A binder at this site must cover greasy, mostly helical surface while accommodating the polar side chains and exposed backbone around it. The target is an antitoxin Xre/MbcA/ParS-like toxin-binding domain-containing protein from Burkholderiaceae, and the binder is a 123-residue nanobody. All structures and binding changes here are computed, and none has been checked by experiment.

Target sequence: MAKAHDSGKTPLSAQDEVPAEVMEALVALVQRMVAESGDPIGFDARQWLNRWLRGPVPALGGRLPVEFLHTPDGVVQITRILAGMQTGAYQ

Starting nanobody: QVQLQESGGGLVQAGSSLRLACAATGSSIDSYAMGWYRQAPGKQRGMVAIITVFGRTNYADSVKGRFTISRDNAKNTVYLQMNSLKPEDTATYYCHAADYASGDSNDGLLDYWGQGTQVTVSS

In silico complex, binder last:
């Protein structure tokens, strides 16, 4: 790989729109739930979150989770949705 | 919205193995809880196995230790490995996808079913 700085790469939307400490907290939450599920090999929490935060969510009226991550109340709401994925009606 | 298509069913002898696949199209399954259900003649459709978005699994008591559910989000596919098959496993097997990402809201729960694949286990 060239020693070039990553100057040729445009800013990623997730990094531009999500405060770094919020993103790291969400990654840690998802990683914990994956570990509780037996730590399946190949689950990349950061990659999964980058995709999920930018997809419409029915519980948010079709809005994107990333839109909510700039307020403490929004972060709480997104955290609850993520936690609900483990406790869904299957149990 | 997602469309689900099961495959891999068939007629086999007791003690054999089968692997069912459920291929999804229309949307990614990586945010859906996935499951396999079955319905035998004269019985109601019942849960066989489920797997959450993050990989937590649950099985019906009658299949524990013999069946394994798995998901491959990159291939948009969920599988059911069925070992040590018994005549009692004879049923139509259905794939199910459910969006339980509504922590505070359950209204408008979106779920989808495949058309089913027949598994017949002869003694």
């Amino acid at each position: 790989m060239a020693k070039a700085h990553d100057s040729g790469k445009t800013p990623l939307s997730a990094q531009d729109e999500v405060p770094a400490e919020v993103m790291e907290a969400l990654v840690a939450l998802v990683q914990r739930m994956v570990a509780e599920s037996g730590d399946p090999i190949g689950f990349d929490a950061r990659q999964w979150l980058n995709r999920w935060l930018r997809g419409p969510v029915p519980a948010l009226g079709g809005r994107l989770p990333v839109e909510f991550l700039h307020t403490p109340d929004g972060v709480v709401q997104i955290t609850r949705i993520l936690a609900g994925m483990q406790t869904g009606a299957y149990q | 919205q997602v469309q689900l298509q099961e495959s891999g069913g068939g007629l086999v002898q007791a003690g054999s193995s089968l692997r069912l696949a459920c291929a999804a199209t229309g949307s990614s399954i990586d945010s859906y809880a996935m499951g396999w259900y079955r319905q035998a003649p004269g019985k109601q459709r019942g849960m066989v196995a489920i797997i959450t978005v993050f990989g937590r699994t649950n099985y019906a008591d009658s299949v524990k230790g013999r069946f394994t559910i798995s998901r491959d989000n990159a291939k948009n596919t969920v599988y059911l490995q069925m070992n040590s098959l018994k005549p009692e496993d004879t049923a139509t097997y259905y794939c199910h996808a459910a969006d339980y990402a509504s922590g505070d809201s359950n209204d408008g729960l979106l779920d989808y079913w495949g058309q089913g694949t027949q598994v017949t286990v002869s003694s």

Numbering runs sequentially along each chain, following no antibody scheme. Each step mutates the current lead, initially the starting nanobody.

What is your call on V53I+G55Q: keep, cut, or indifferent? In CDR2, Val53 rests against target Trp48 and Met85, while Gly55 grazes target Ser37 and Pro40.

Result: Cut; predicted binding worsens sharply. No reliable pose emerges, so crowding or the loss of glycine's backbone freedom are only guesses.

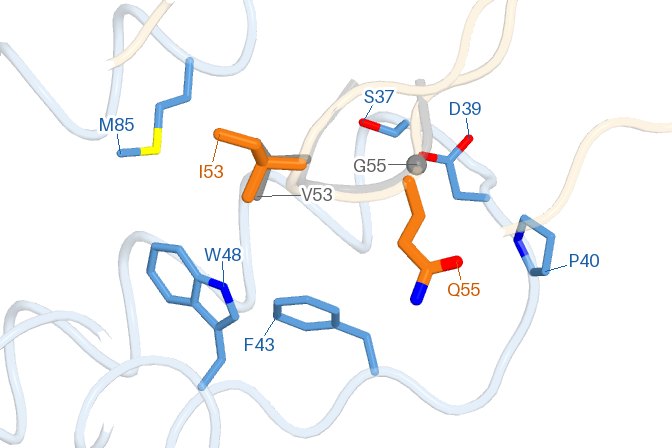
V53I+G55Q is shown near target Ser37, Pro40, Trp48 and Met85, with old side chains gray, new ones orange and target residues blue. Here and below, any dashes link polar atoms that lie close in one sampled model; the description keeps to bonds found in a majority of the models.

Would S31I+S102M hurt predicted binding? Ser31 in CDR1 brushes target Trp48 and Trp52; Ser102 in CDR3 has no steady partner.

Result: No, likely no real effect, and the lead stays. Ile31 only skims target Trp52, and Met102 meets target Ile81 without evident net benefit.

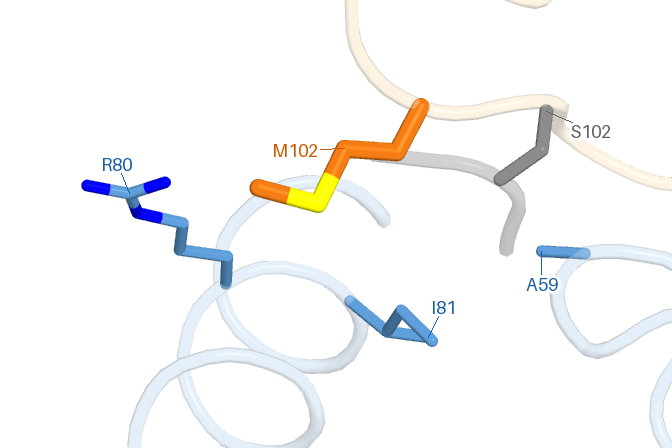
S102M is shown with target Ala59, Arg80 and Ile81.

Would the A33I+H96N variant be expected to lose grip? Ala33 in CDR1 sits against target Tyr90, which His96 in CDR3 just reaches.

Result: Yes, its modelled grip loosens. Ile33 meets target Gly88 instead and Asn96 has no lasting contact, so poorer packing around the tyrosine may be responsible.

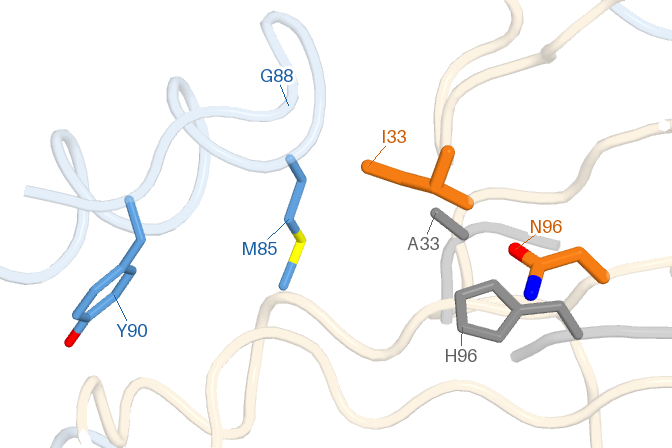
A33I+H96N is shown with target Met85, Gly88 and Tyr90.

Is S31G predicted to be affinity-enhancing, affinity-reducing, or neutral? Binder Ser31 lightly touches target Trp48 and Trp52.

Result: Affinity-reducing in the model. Gly31 grazes target Trp52 and Met85. Such faint contacts explain little; glycine may make CDR1 too flexible.

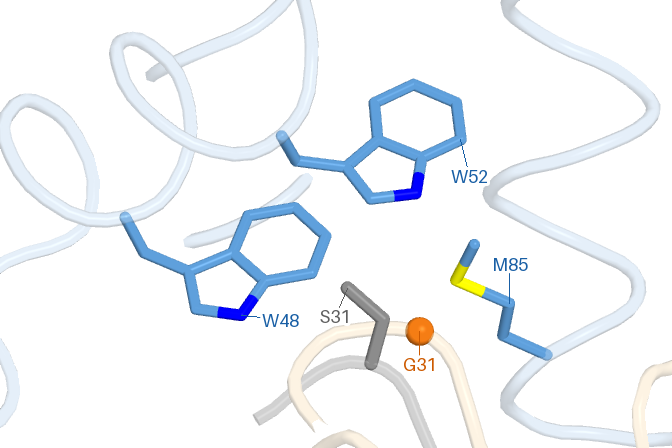
S31G is shown with target Trp48, Trp52 and Met85.

Keep, cut, or indifferent for Y100P? Tyr100 in CDR3 lies against target Gly88.

Result: Keep; predicted binding improves, and this becomes the current lead. Pro100 settles on target Met85, and binder Ala101 gains a backbone-to-backbone hydrogen bond with target Ala59. Proline's constrained ring plausibly shapes the loop for that bond.

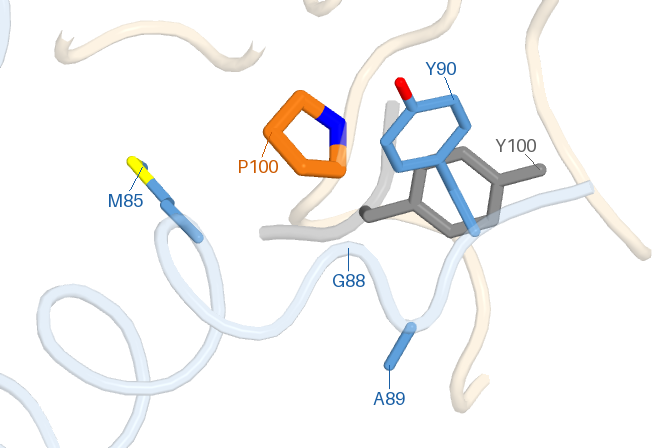
Y100P is shown with target Met85, Gly88 and Tyr90.

Would D30L+A33F hurt how the modelled binder sticks? In CDR1, Asp30 forms a salt bridge with target Arg51 and meets target Trp48 through packing and a backbone hydrogen bond. Binder Ala33 now lacks a steady contact.

Result: Yes, it is predicted to hurt badly, leaving no trustworthy pose. Leucine cannot form the salt bridge and phenylalanine may be too bulky, but their effects are not separated.

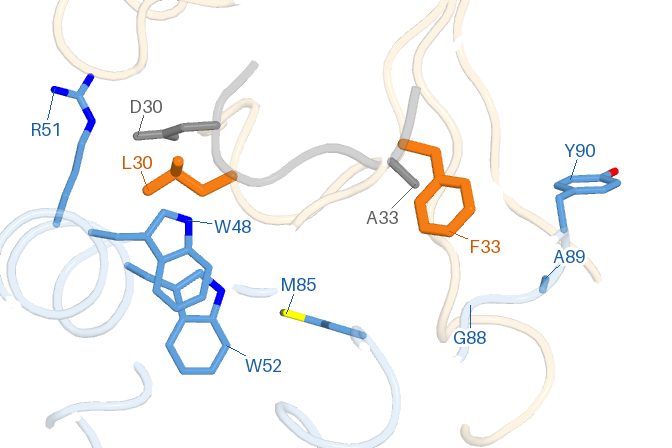
D30L+A33F is shown with target Trp48, Arg51 and Tyr90.

If V53P+R56K were made, would you expect it to lose grip? In CDR2, Val53 contacts target Trp48 and Met85; Arg56 leans on target Gln86 and makes a backbone hydrogen bond to target Ser37.

Result: No, its predicted grip tightens, and both mutations carry forward. Lys56 retains both contacts, while Pro53 only brushes target Phe43, Trp48 and Met85. The contacts do not explain the gain, though a stiffer loop might.

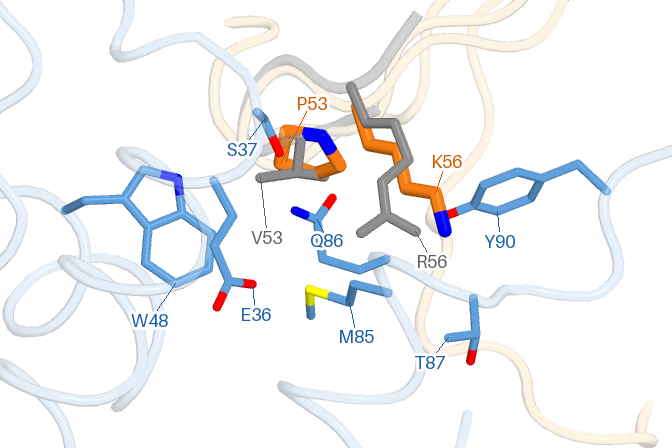
V53P+R56K is shown with target Ser37, Trp48, Met85 and Gln86.

How would you classify the predicted affinity effect of A33S+A98L: enhancing, reducing, or neutral? In this lead, Ala33 contacts target Tyr90, and Ala98 in CDR3 has no regular partner.

Result: Strongly affinity-reducing, as computed. Ser33 grazes target Met85, Leu98 finds no partner, and the pose shifts. Binder Asp99 leaves target Pro58 and the bond to target Ala59 breaks, suggesting that CDR3 is displaced.

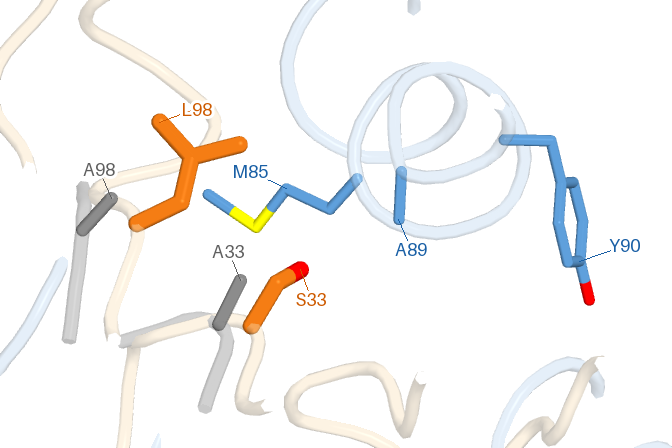
A33S+A98L is shown with target Met85, Ala89 and Tyr90.

What is your call on A101G+S102L: keep, cut, or indifferent? Binder Ala101 supplies the backbone bond to target Ala59, and neighboring Ser102 skims target Pro58 and Ala59.

Result: Cut; predicted binding worsens greatly. Gly101 loses the bond and the binder shifts. Its Leu102, Leu110 and Pro53 meet target Ala59, Pro58 and Met85 respectively, but this nonpolar packing apparently cannot compensate.

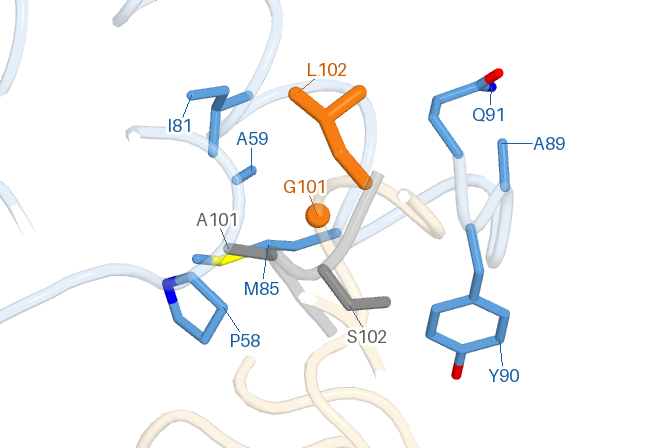
A101G+S102L is shown with target Pro58, Ala59 and Met85.

Would I50T+S102T hurt predicted binding? Ile50 in CDR2 rests on target Tyr90; binder Ser102 just reaches target Pro58 and Ala59.

Result: No, it is expected to help, and both mutations join the current lead. Thr50 stays on the tyrosine, Thr102 brushes target Ala59, and binder Ala101 gains contact with target Met85. CDR3 may sit better, though neither mutation earns individual credit.

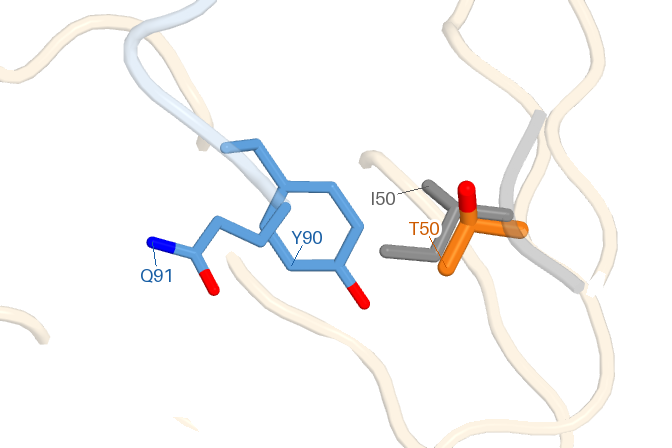
I50T is shown with target Tyr90 and Gln91.

Would A33S+A98L be expected to loosen this new lead's grip? Here Ala33 lacks a steady partner, while Ala98 lies against target Tyr90.

Result: Yes, its modelled grip loosens greatly. Ser33 skims target Gly88 and Ala89, and Leu98 loses the tyrosine. Binder Lys56 adds packing with target Ser37, but binder Ala101 leaves target Met85, again suggesting a disturbed CDR3.

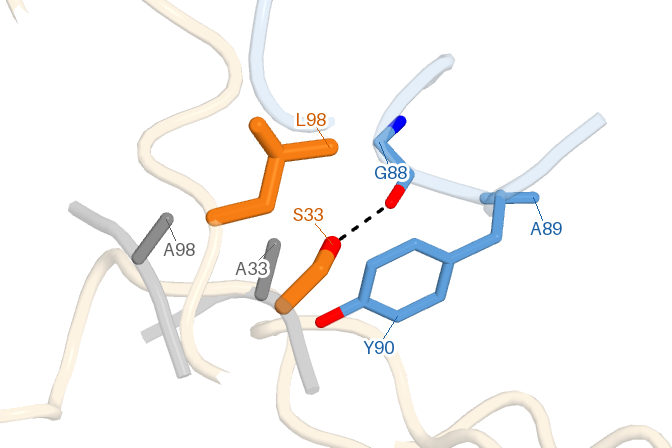
A33S+A98L is shown with target Gly88, Ala89 and Tyr90.

Is D104G predicted to be affinity-enhancing, affinity-reducing, or neutral? Asp104 in CDR3 makes no lasting target contact.

Result: Affinity-reducing, by prediction. Gly104 makes none either, yet binder Ala101 loses both target Ala59 and Met85. The aspartate probably supports the loop's shape.

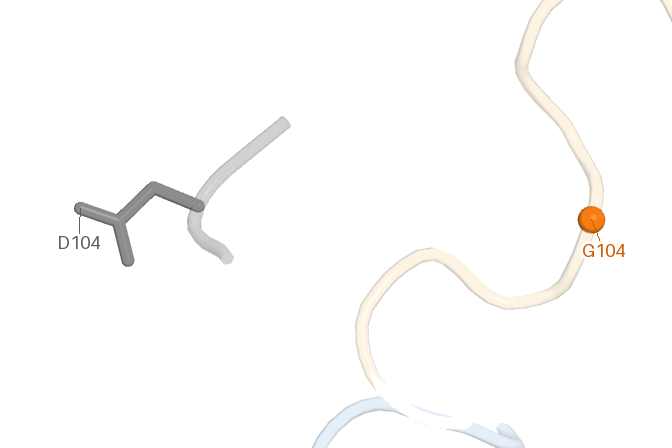
D104G is shown with the old binder laid onto the new pose and no target residue close enough to draw.

Keep, cut, or indifferent for T50I+A98L? Binder Thr50 and Ala98 both press against target Tyr90.

Result: Cut; computed binding worsens. Ile50 only grazes target Tyr90 and Gln91, and Leu98 has no steady contact. Together, the larger side chains seem to fit the ring less well.

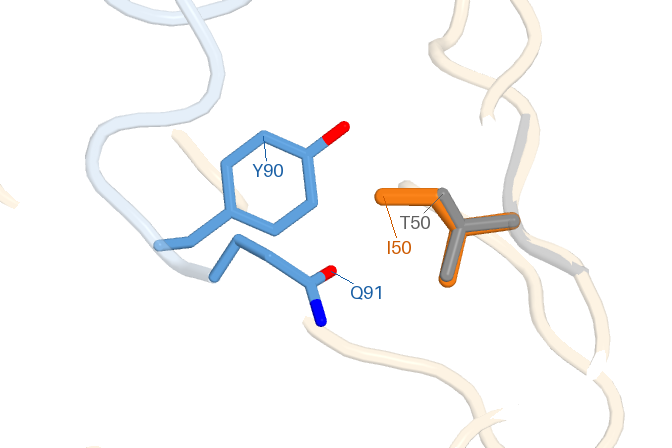
T50I is shown with target Tyr90 and Gln91.

Would T50I+L109A hurt how the modelled binder sticks? Thr50 contacts target Tyr90, while Leu109 in CDR3 has no regular partner.

Result: No, little effect is predicted, and the lead is unchanged. Ile50 keeps the tyrosine contact and Ala109 remains unengaged. Unless the mutations offset each other, position 50 accepts either residue.

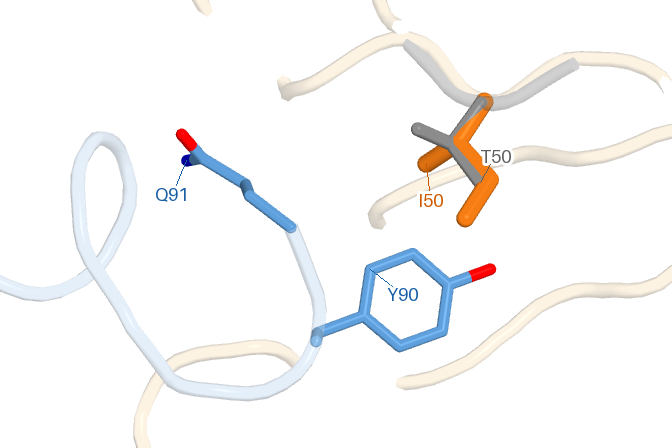
T50I is shown beside target Tyr90 and Gln91.

If T50I+P53W were made, would you expect it to lose grip? Thr50 rests on target Tyr90, and Pro53 lightly touches target Phe43, Trp48 and Met85.

Result: Yes, its predicted grip loosens sharply. Ile50 merely brushes target Gln91. Trp53 covers target Val30, Met33, Val34, Phe43, Trp48 and Met85, and hydrogen-bonds to the Met85 backbone. However, the pose shifts: binder Phe54 loses target Val30 and Met33, and binder Thr52 loses its hydrogen bond to target Gln86. Tryptophan appears to compete with Phe54 for one hydrophobic patch.

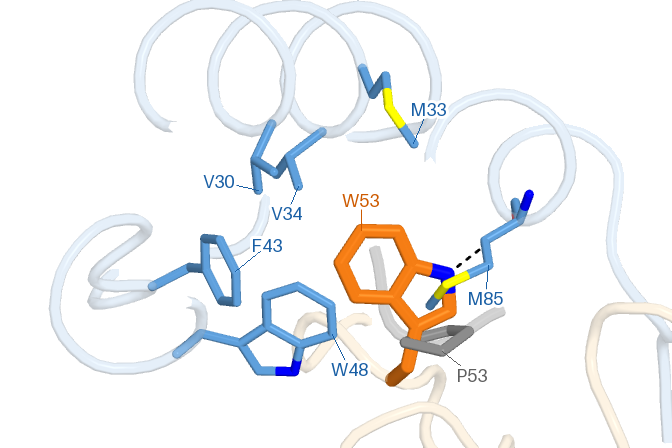
P53W is shown with target Val30, Met33, Val34, Phe43, Trp48 and Met85.

How would you classify the predicted affinity effect of M34F+P100L: enhancing, reducing, or neutral? Met34 in CDR1 has no steady contact; Pro100 sits on target Met85.

Result: Affinity-reducing in the model. Phe34 grazes target Tyr90 and Leu100 retains target Met85. Binder Asp30 and Ser31 gain contacts, but Thr52 and Phe54 lose target Gln86, and Phe54 also loses target Val30. CDR1 may gain at CDR2's expense.

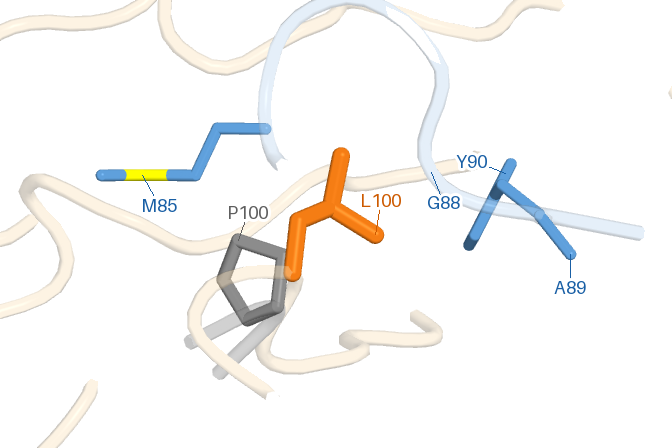
P100L is shown with target Met85, Gly88 and Tyr90.

What is your call on A98L alone: keep, cut, or indifferent? Ala98 lies against target Tyr90.

Result: Cut; predicted binding worsens. Leu98 keeps the tyrosine and binder framework Tyr37 joins it, but binder Ala101 leaves target Met85. Extra bulk probably unsettles CDR3. The steeper drop with A33S+A98L on this lead suggests that Ser33 adds its own cost.

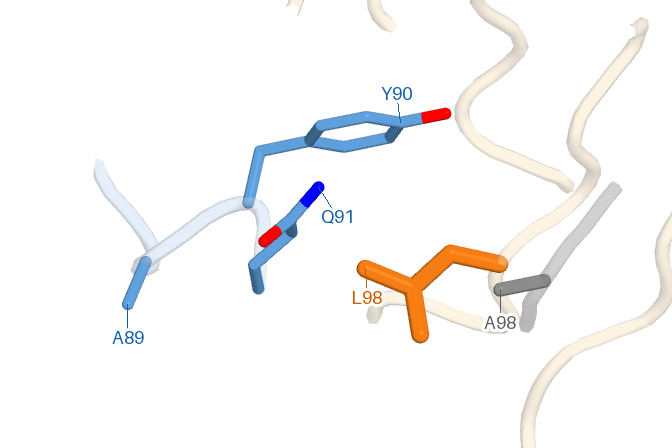
A98L is shown with target Ala89, Tyr90 and Gln91.

Would D30E+P100L hurt predicted binding? Asp30 engages target Trp48 and Arg51, and Pro100 contacts target Met85.

Result: Yes, it is predicted to hurt. Glu30 preserves the packing, backbone bond and salt bridge, while Leu100 moves to target Gly88. Losing proline is the likelier cause, although this step does not isolate it.

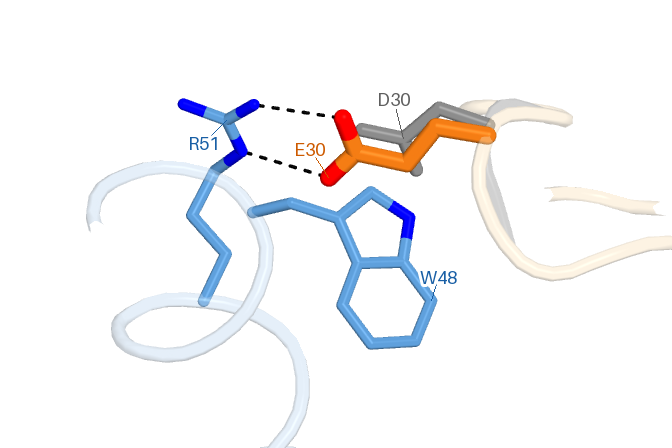
D30E is shown with target Trp48 and Arg51.

Would the G103R variant be expected to lose grip? Gly103 in CDR3 just reaches target Ala59.

Result: Yes, its computed grip loosens. Arg103 only skims target Gln91, and binder Ala101 loses contact with target Met85. The loop may need glycine's small size or backbone freedom here.

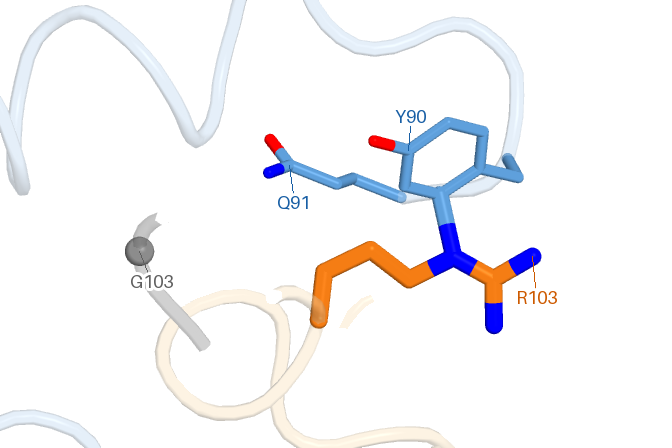
G103R is shown near target Tyr90 and Gln91, with the old binder laid onto the new pose.

The best design overall carries I50T+V53P+R56K+Y100P+S102T. It is predicted to bind far better than the start, with a confidently modelled interface.

Final nanobody: QVQLQESGGGLVQAGSSLRLACAATGSSIDSYAMGWYRQAPGKQRGMVATITPFGKTNYADSVKGRFTISRDNAKNTVYLQMNSLKPEDTATYYCHAADPATGDSNDGLLDYWGQGTQVTVSS

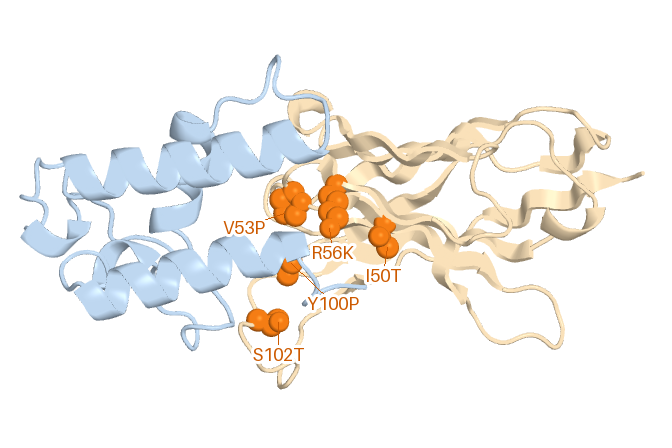
The whole final complex shows the target in pale blue, the binder in pale orange and side chains that differ from the start as orange spheres.

The predictions favor a binder whose aromatic Phe54, never itself varied, covers target Val30, Met33, Val34, Trp48 and Met85. Polar links surround it: binder Thr52 to target Gln86, a backbone bond from binder Lys56 to target Ser37, and an acidic residue at binder position 30 against target Arg51. Target Tyr90 suits a small alanine at binder position 98 and threonine, or probably isoleucine, at 50. In CDR3, the predictions favor Asp99 against target Pro58 and proline at 100, with Ala101 reaching target Ala59 and Met85.

They disfavor leucine at binder position 98, arginine at 103, and glycine at 31 or 104, even though the last three positions scarcely meet the target. Paired mutations also caution against replacing binder Ala33 or Ala101, or enlarging position 53. Added hydrophobic contact is not predicted to pay when it dislodges the existing CDR2 or CDR3 contacts.